A nanobody meets a STAS domain

A tryptophan sits on a helix of our target, a STAS domain-containing protein from Streptomyces, in a site that also includes a cysteine, several leucines and a few charged residues. The binder is a nanobody, numbered sequentially along its chain.

Target: MVEIRGTIDLSTVPEIQVHTDAATAPHRAEVIVDLRPVQFLDCSALGLLCRARRRAVERDGRLALVCVRPWHLRILEATGLKELFRPLATVEEALKRKH

Starting nanobody: QVQLQESGGGLVQAGGSLRLSCAASGQLSSNAVVGWFRQAPGKEREFVALIFLSNDSAYYADSVQGRFTISRDNAETTVYLQMNSLKPEDTAVYYCAAIERDPYDRDKAYDYWGQGTQVTVSS

In silico complex, binder last:
């Protein structure tokens, strides 16, 4: 599981990407990205999430996204990413998810 | 309160370029997000590009990545979409939209939309 706190933006993405790349490197990785502690994210955060999902899918794994803040959800909706990620409200839901 | 006006649309041959402009007639907050969207006849409106005004970070739809660039002019609150290597599939009405967060209710966002500008790419 990858839990992210604080800010995801141009200045923090390189460090965070090290962790998400590591978590998505194994074959059939089951990765949970929890954004509930995140206060701010920008377009580089969207790129980070898409990269992590692509890496997992390419290796026959999956990525589940936990995201509840209305502003973050609105940004995902505007970019069409809400349908791609189908964000969940809790980590418990992500642990139960089959697909 | 805020009005958005698109300009720069027109007819162009495939492989050509156009630059769209979106001018705001009011003040957008530094936390606003501005995007370009497009709608071809008979299709749903789709996302093209987004820019955060706070730090100019940008995100693009896969279909335009590497061909389109969103940017802005800080002094005039004008957002641009540079469209290169245009294809007939890019033909659509292009809309500028701004998304602002309510300063008092974090669960609310306000959308402001322009009227659209036609882009037609001929083969």
């Amino acid at each position: 599981m990858v839990e992210i706190r604080g800010t995801i933006d141009l200045s923090t993405v390189p460090e965070i990407q090290v962790h998400t790349d590591a978590a998505t490197a194994p074959h059939r990785a089951e990765v949970i990205v929890d954004l509930r502690p995140v206060q701010f994210l920008d377009c580089s955060a969207l790129g980070l999430l898409c990269r992590a999902r692509r890496r997992a899918v390419e290796r026959d794994g999956r990525l589940a996204l936990v995201c509840v803040r209305p502003w973050h959800l609105r940004i995902l909706e505007a970019t069409g990413l809400k349908e791609l990620f189908r964000p969940l409200a809790t980590v418990e839901e992500a642990l139960k998810r089959k697909h | 309160q805020v009005q958005l006006q698109e300009s720069g649309g027109g007819l162009v041959q495939a492989g050509g370029s156009l630059r769209l402009s979106c001018a705001a007639s009011g003040q957008l907050s530094s936390n606003a997000v501005v995007g370009w969207f497009r709608q071809a006849p008979g299709k749903e409106r789709e996302f093209v590009a987004l820019i955060f005004l706070s730090n100019d970070s940008a995100y693009y739809a896969d279909s335009v990545q590497g061909r389109f660039t969103i940017s802005r002019d800080n002094a005039e609150t004008t957002v641009y979409l540079q469209m290169n290597s245009l294809k007939p599939e890019d033909t659509a009405v292009y809309y500028c939209a701004a998304i602002e967060r309510d300063p008092y209710d974090r669960d609310k966002a306000y959308d402001y939309w322009g009227q659209g500008t036609q882009v037609t790419v001929s083969s």

All structures and outcomes here are computed, and none has been checked by experiment. Each design changes the baseline, meaning the best binder so far.

We begin with Y59F/D107N. In CDR2, Tyr59 lies against the target's Cys43, Leu46, Cys50, Thr79 and Leu81; in CDR3, Asp107 touches its Pro70. Make these changes and predicted binding goes up. Phe59 adds Gly47 to its contacts, while Asn107 stays on Pro70. This greasy patch may prefer a ring without a hydroxyl, though either change could be responsible. Both enter the baseline.

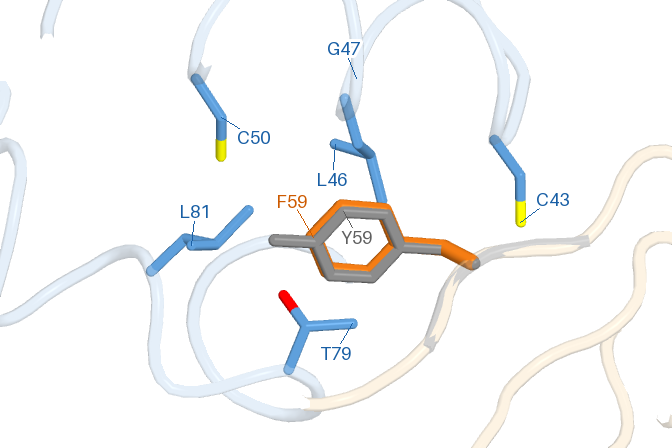
Y59F beside target Cys43, Leu46, Gly47 and Leu81, with the old side chain gray, the new one orange and the target blue. Here and below, any dashes link polar atoms that lie close in one sampled model; the discussion ignores those that don't recur across predictions.

S57K/F59V replaces that phenylalanine and Ser57, which touches the target's Leu10 and hydrogen-bonds to Asp42 and the Cys43 backbone. The predicted takeaway is that binding deteriorates sharply. No reliable pose emerges. Lysine may be too long for the serine's spot, and valine too short to cover the patch.

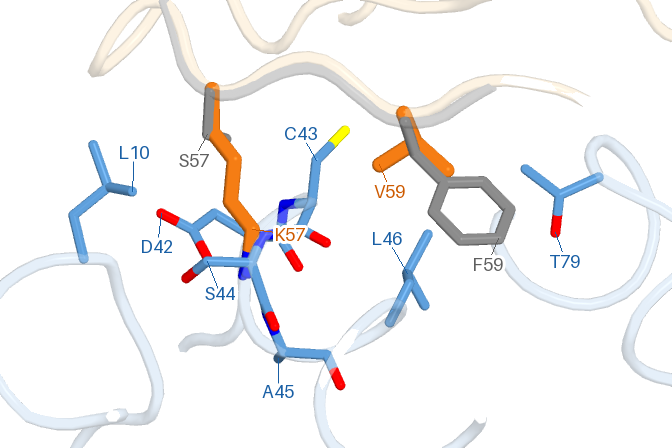
S57K/F59V overlaid on the baseline pose, near target Asp42, Cys43 and Leu46.

In F52L/I99W, the outgoing Phe52 covers target residues Phe40 through Cys43 plus Ile75, and Ile99 rests on Trp71 and Arg74. Modelled affinity turns out much lower. The complex cannot be placed with confidence, so a lost ring at 52 and crowding at 99 are only guesses.

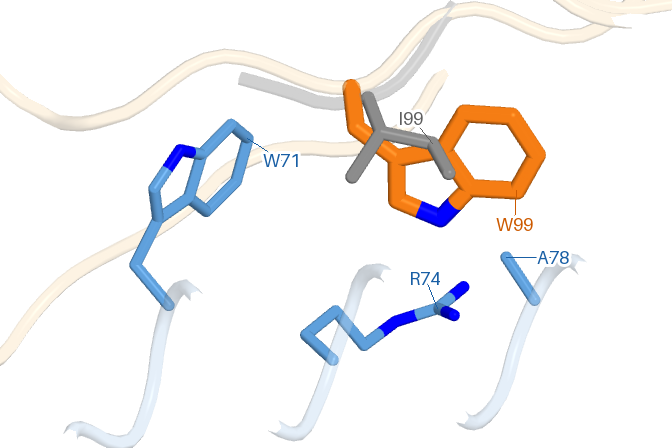
I99W overlaid on the baseline pose, near target Trp71, Arg74 and Ala78.

F52Y/I99L changes the same two residues, with the same contacts at stake. Relative to the baseline, predicted binding improves. Tyr52 gives up the target's Ile75 but hydrogen-bonds to the Leu41 backbone, while Leu99 keeps Trp71 and Arg74. The added bond is a plausible reason, though leucine may contribute. Both changes carry forward.

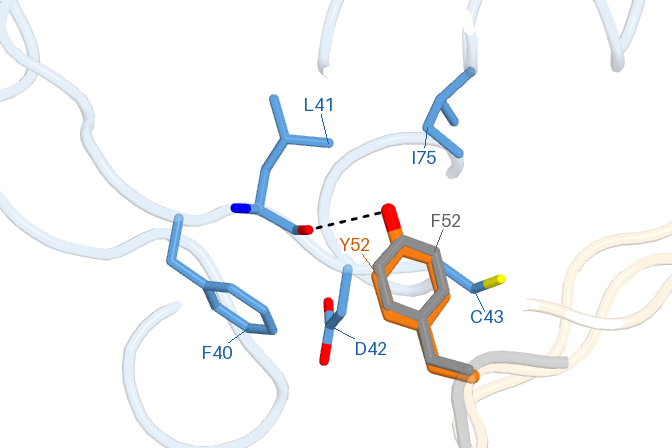
F52Y beside target Phe40, Leu41, Asp42, Cys43 and Ile75.

E100V/A109P alters CDR3, where Glu100 grazes the target's Trp71 and Ala109 sits against it. With this pair, computed binding stays about where it was. Val100 remains peripheral and Pro109 gains Arg74, while the binder's Phe59 loses Gly47. These small shifts may cancel, and the baseline stands.

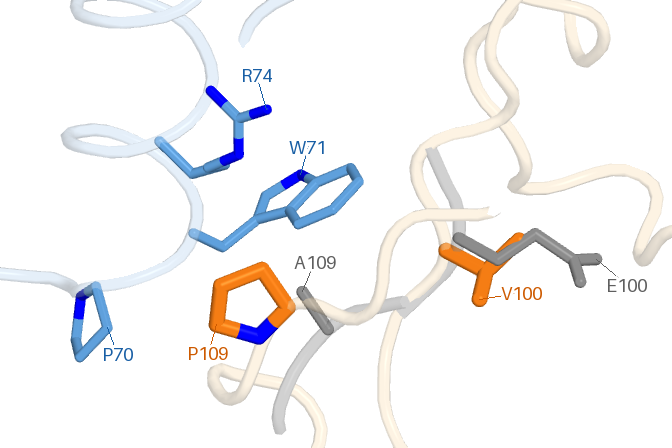
E100V/A109P near target Pro70, Trp71 and Arg74.

F59W/L99Y enlarges Phe59, on the target's Cys43 patch, and Leu99, on Trp71 and Arg74. Here the takeaway is a steep fall in predicted binding. There is no trustworthy pose, but one or both rings may be too bulky.

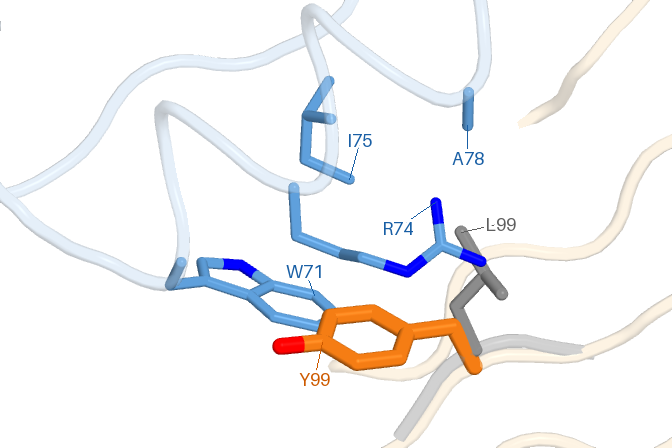
L99Y overlaid on the baseline pose, near target Trp71, Arg74, Ile75 and Ala78.

L50I/F59M swaps Leu50, which touches the target's Cys43, along with Phe59 on the same patch. Predicted affinity comes out essentially unchanged. Ile50 adds Thr79, Met59 lets go of Gly47 and Cys50, and the binder's Ser57 loses Leu10. Flexible, hydrophobic methionine seems a workable substitute in this pairing, but the baseline stays.

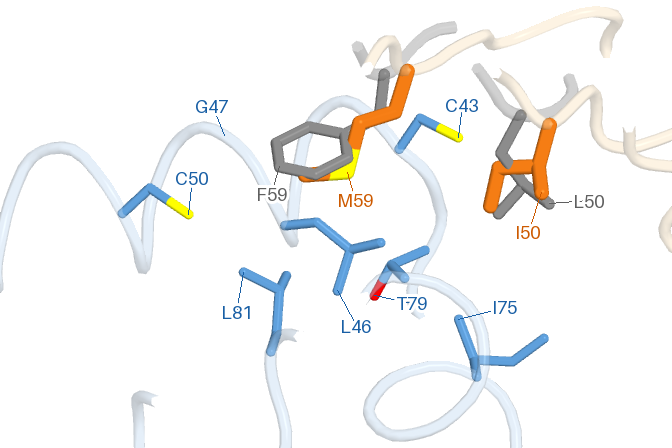
L50I/F59M near target Cys43, Leu46, Thr79 and Leu81.

S54Y/R101Y replaces Ser54, which just brushes the target's Phe40, and Arg101, which lies on Trp71. Against the baseline, modelled binding deteriorates. Tyr101 keeps Trp71, but Tyr54 finds no stable partner. The binder's Tyr52 also loses its hydrogen bond and its packing on Leu41 and Cys43, suggesting that CDR2 has been disturbed.

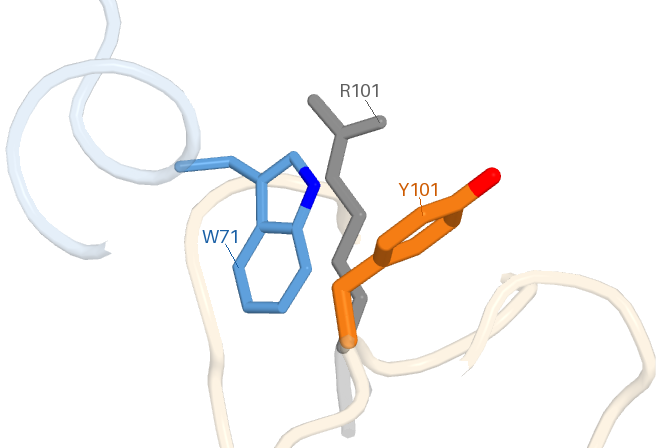
R101Y beside target Trp71.

S57V/D111Q changes Ser57, bonded to the target's Asp42 and Cys43, and Asp111, which forms a salt bridge with Arg74. If you make this pair, expected binding drops a long way. The pose is uncertain, but valine has no hydroxyl and glutamine no charge, so both polar anchors probably suffer.

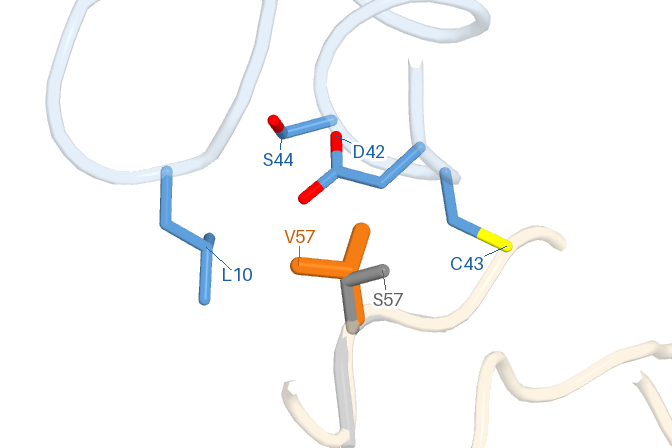
S57V overlaid on the baseline pose, near target Leu10, Asp42, Cys43 and Ser44.

S57K/D111E revisits the residues holding the target's Asp42 and Arg74. The upshot is far weaker predicted binding, with no dependable pose. Glutamate keeps the charge at 111, which casts suspicion on lysine, although the longer acid may also fit poorly.

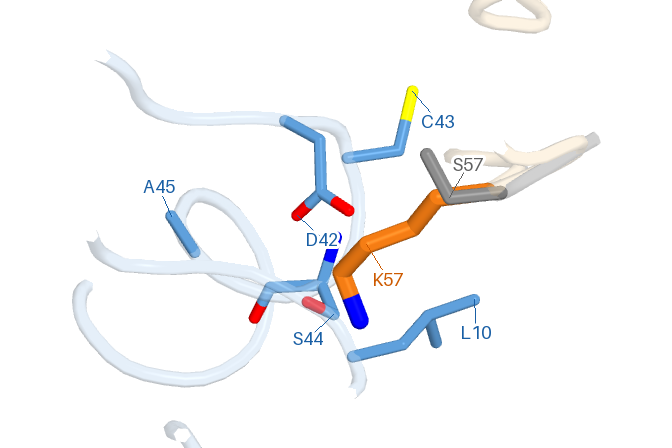
S57K overlaid on the baseline pose, near target Leu10, Asp42, Cys43 and Ser44.

S57K/F59Y again replaces the serine at the target's Asp42, and returns the ring on the Cys43 patch to tyrosine. Computed affinity ends up much lower. Once more the model cannot settle on a complex. Tyrosine did dock in the starting design, so lysine is the likelier disruptor, even with an aspartate nearby to attract it.

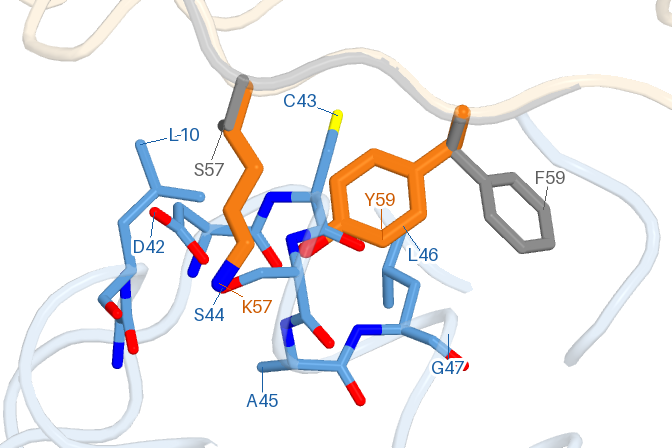
S57K/F59Y overlaid on the baseline pose, near target Asp9, Asp42, Cys43 and Leu46.

Y52F/F59Y reverts Tyr52, bonded to the target's Leu41 backbone, and Phe59, whose patch includes Gly47. Compared with the baseline, predicted binding deteriorates greatly. Phe52 regains Ile75 but loses Phe40 and the hydrogen bond, Tyr59 loses Gly47, and the binder's Ser57 slips off Leu10. Hydroxyl placement appears to matter, though the two effects cannot be separated.

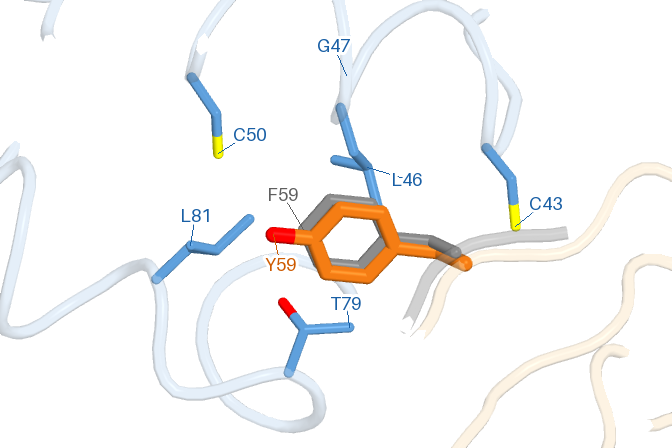
F59Y beside target Cys43, Leu46, Gly47 and Cys50.

S57A/F59I trims Ser57, at the target's Asp42 and Cys43, and Phe59, on the neighboring patch. Make both changes and modelled binding plunges. No convincing pose results. Alanine is small, so bulk at 57 cannot explain this; the missing hydroxyl or the branched isoleucine might.

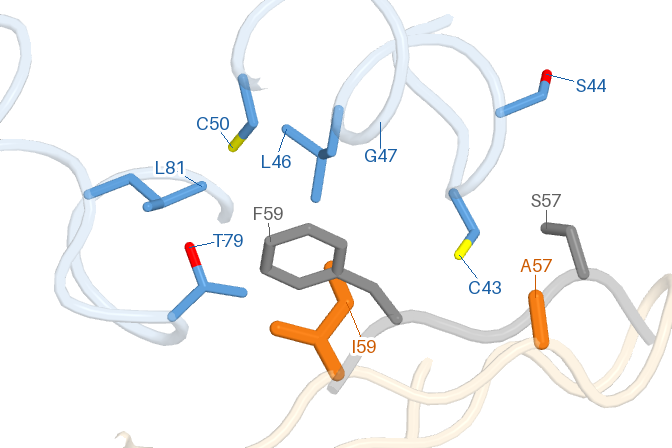
S57A/F59I near target Cys43, Ser44, Leu46 and Thr79.

S54N/N55T changes Ser54, at the edge of the target's Phe40, and Asn55, which hydrogen-bonds to Asp42. The takeaway this time is weaker predicted binding. Asn54 still only skims Phe40, while Thr55 keeps the bond and adds packing on Phe40. These contacts do not explain the decline.

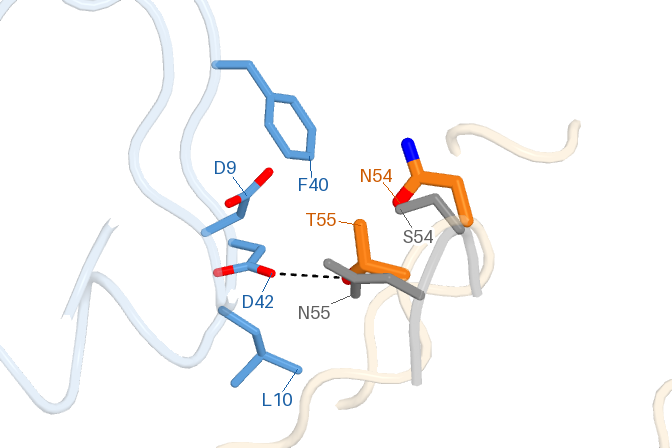
S54N/N55T near target Asp9, Leu10, Phe40 and Asp42.

L99R/R101Y replaces two residues on the target's Trp71, with Leu99 also touching Arg74. Expected affinity turns out far lower, and the pose is unresolved. Tyr101 docked in an earlier design, so Arg99 is the stronger suspect, perhaps repelled by Arg74.

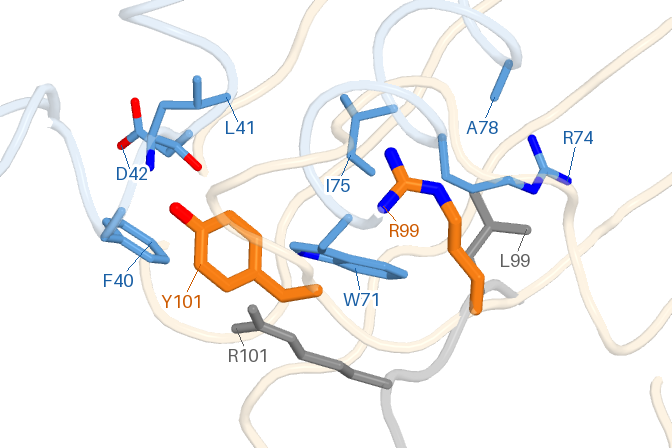
L99R/R101Y overlaid on the baseline pose, near target Trp71, Arg74 and Ile75.

L50V/L99M exchanges the leucines on the target's Cys43 and on Trp71 and Arg74. Relative to the baseline, computed binding worsens. Val50 hardly reaches Cys43 or Thr79. Met99 keeps Trp71 but trades Arg74 for Ala78, while the binder's Ala109 picks up Arg74. Looser packing from the shorter valine is one possible cause.

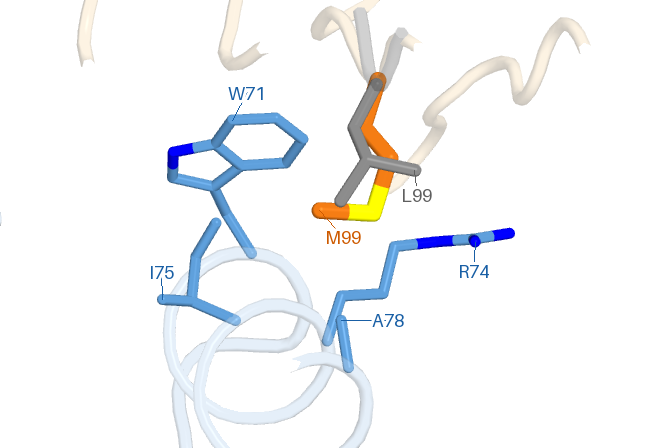
L99M beside target Trp71, Arg74, Ile75 and Ala78.

N55D/F59Y changes Asn55, bonded to the target's Asp42, and Phe59 on the hydrophobic patch. With these changes, predicted binding goes down heavily. Asp55 replaces the hydrogen bond with a negative charge beside Asp42, and Tyr59 again loses Gly47. Repulsion probably compounds a poorer fit.

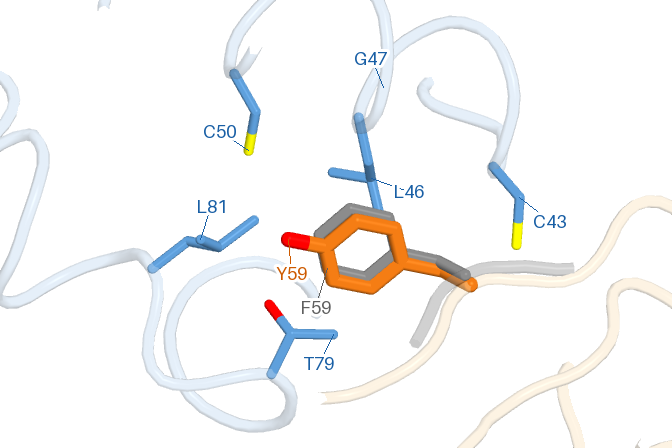
F59Y beside target Cys43, Leu46, Thr79 and Leu81.

The best design overall is F52Y/Y59F/I99L/D107N. Its predicted binding is far better than the starting nanobody's, with moderate confidence in the modelled interface.

Final nanobody: QVQLQESGGGLVQAGGSLRLSCAASGQLSSNAVVGWFRQAPGKEREFVALIYLSNDSAFYADSVQGRFTISRDNAETTVYLQMNSLKPEDTAVYYCAALERDPYDRNKAYDYWGQGTQVTVSS

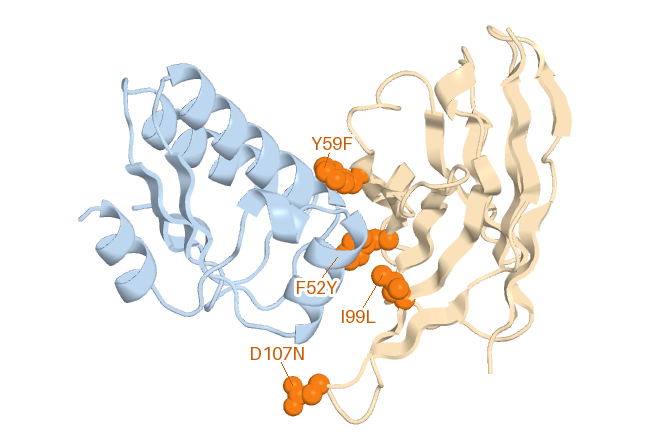
The final complex, with the target pale blue, the binder pale orange and side chains that differ from the start as orange spheres.

So what does this target want? Since every design changes two residues, the individual preferences are inferences. In CDR2, the predictions favor tyrosine at 52 to reach the target's Leu41 backbone, and asparagine at 55 and serine at 57 to hydrogen-bond with Asp42. They favor phenylalanine at 59 and leucine at 50 for the patch around Cys43, with methionine and isoleucine tolerated there as a pair.

In CDR3, they favor leucine at 99 against the target's Trp71, flanked by the binder's Arg101 and Ala109, and aspartate at 111 opposite the target's Arg74. The binder's Val33, Phe37 and Phe47, never varied, complete the packing on the helix running from Trp71 to Thr79.

The predictions argue against replacing the binder's Ser57, against tyrosine, tryptophan or beta-branched residues at 59, and against large rings at 99. They also discourage placing an acid beside the target's Asp42 or another arginine beside its Arg74.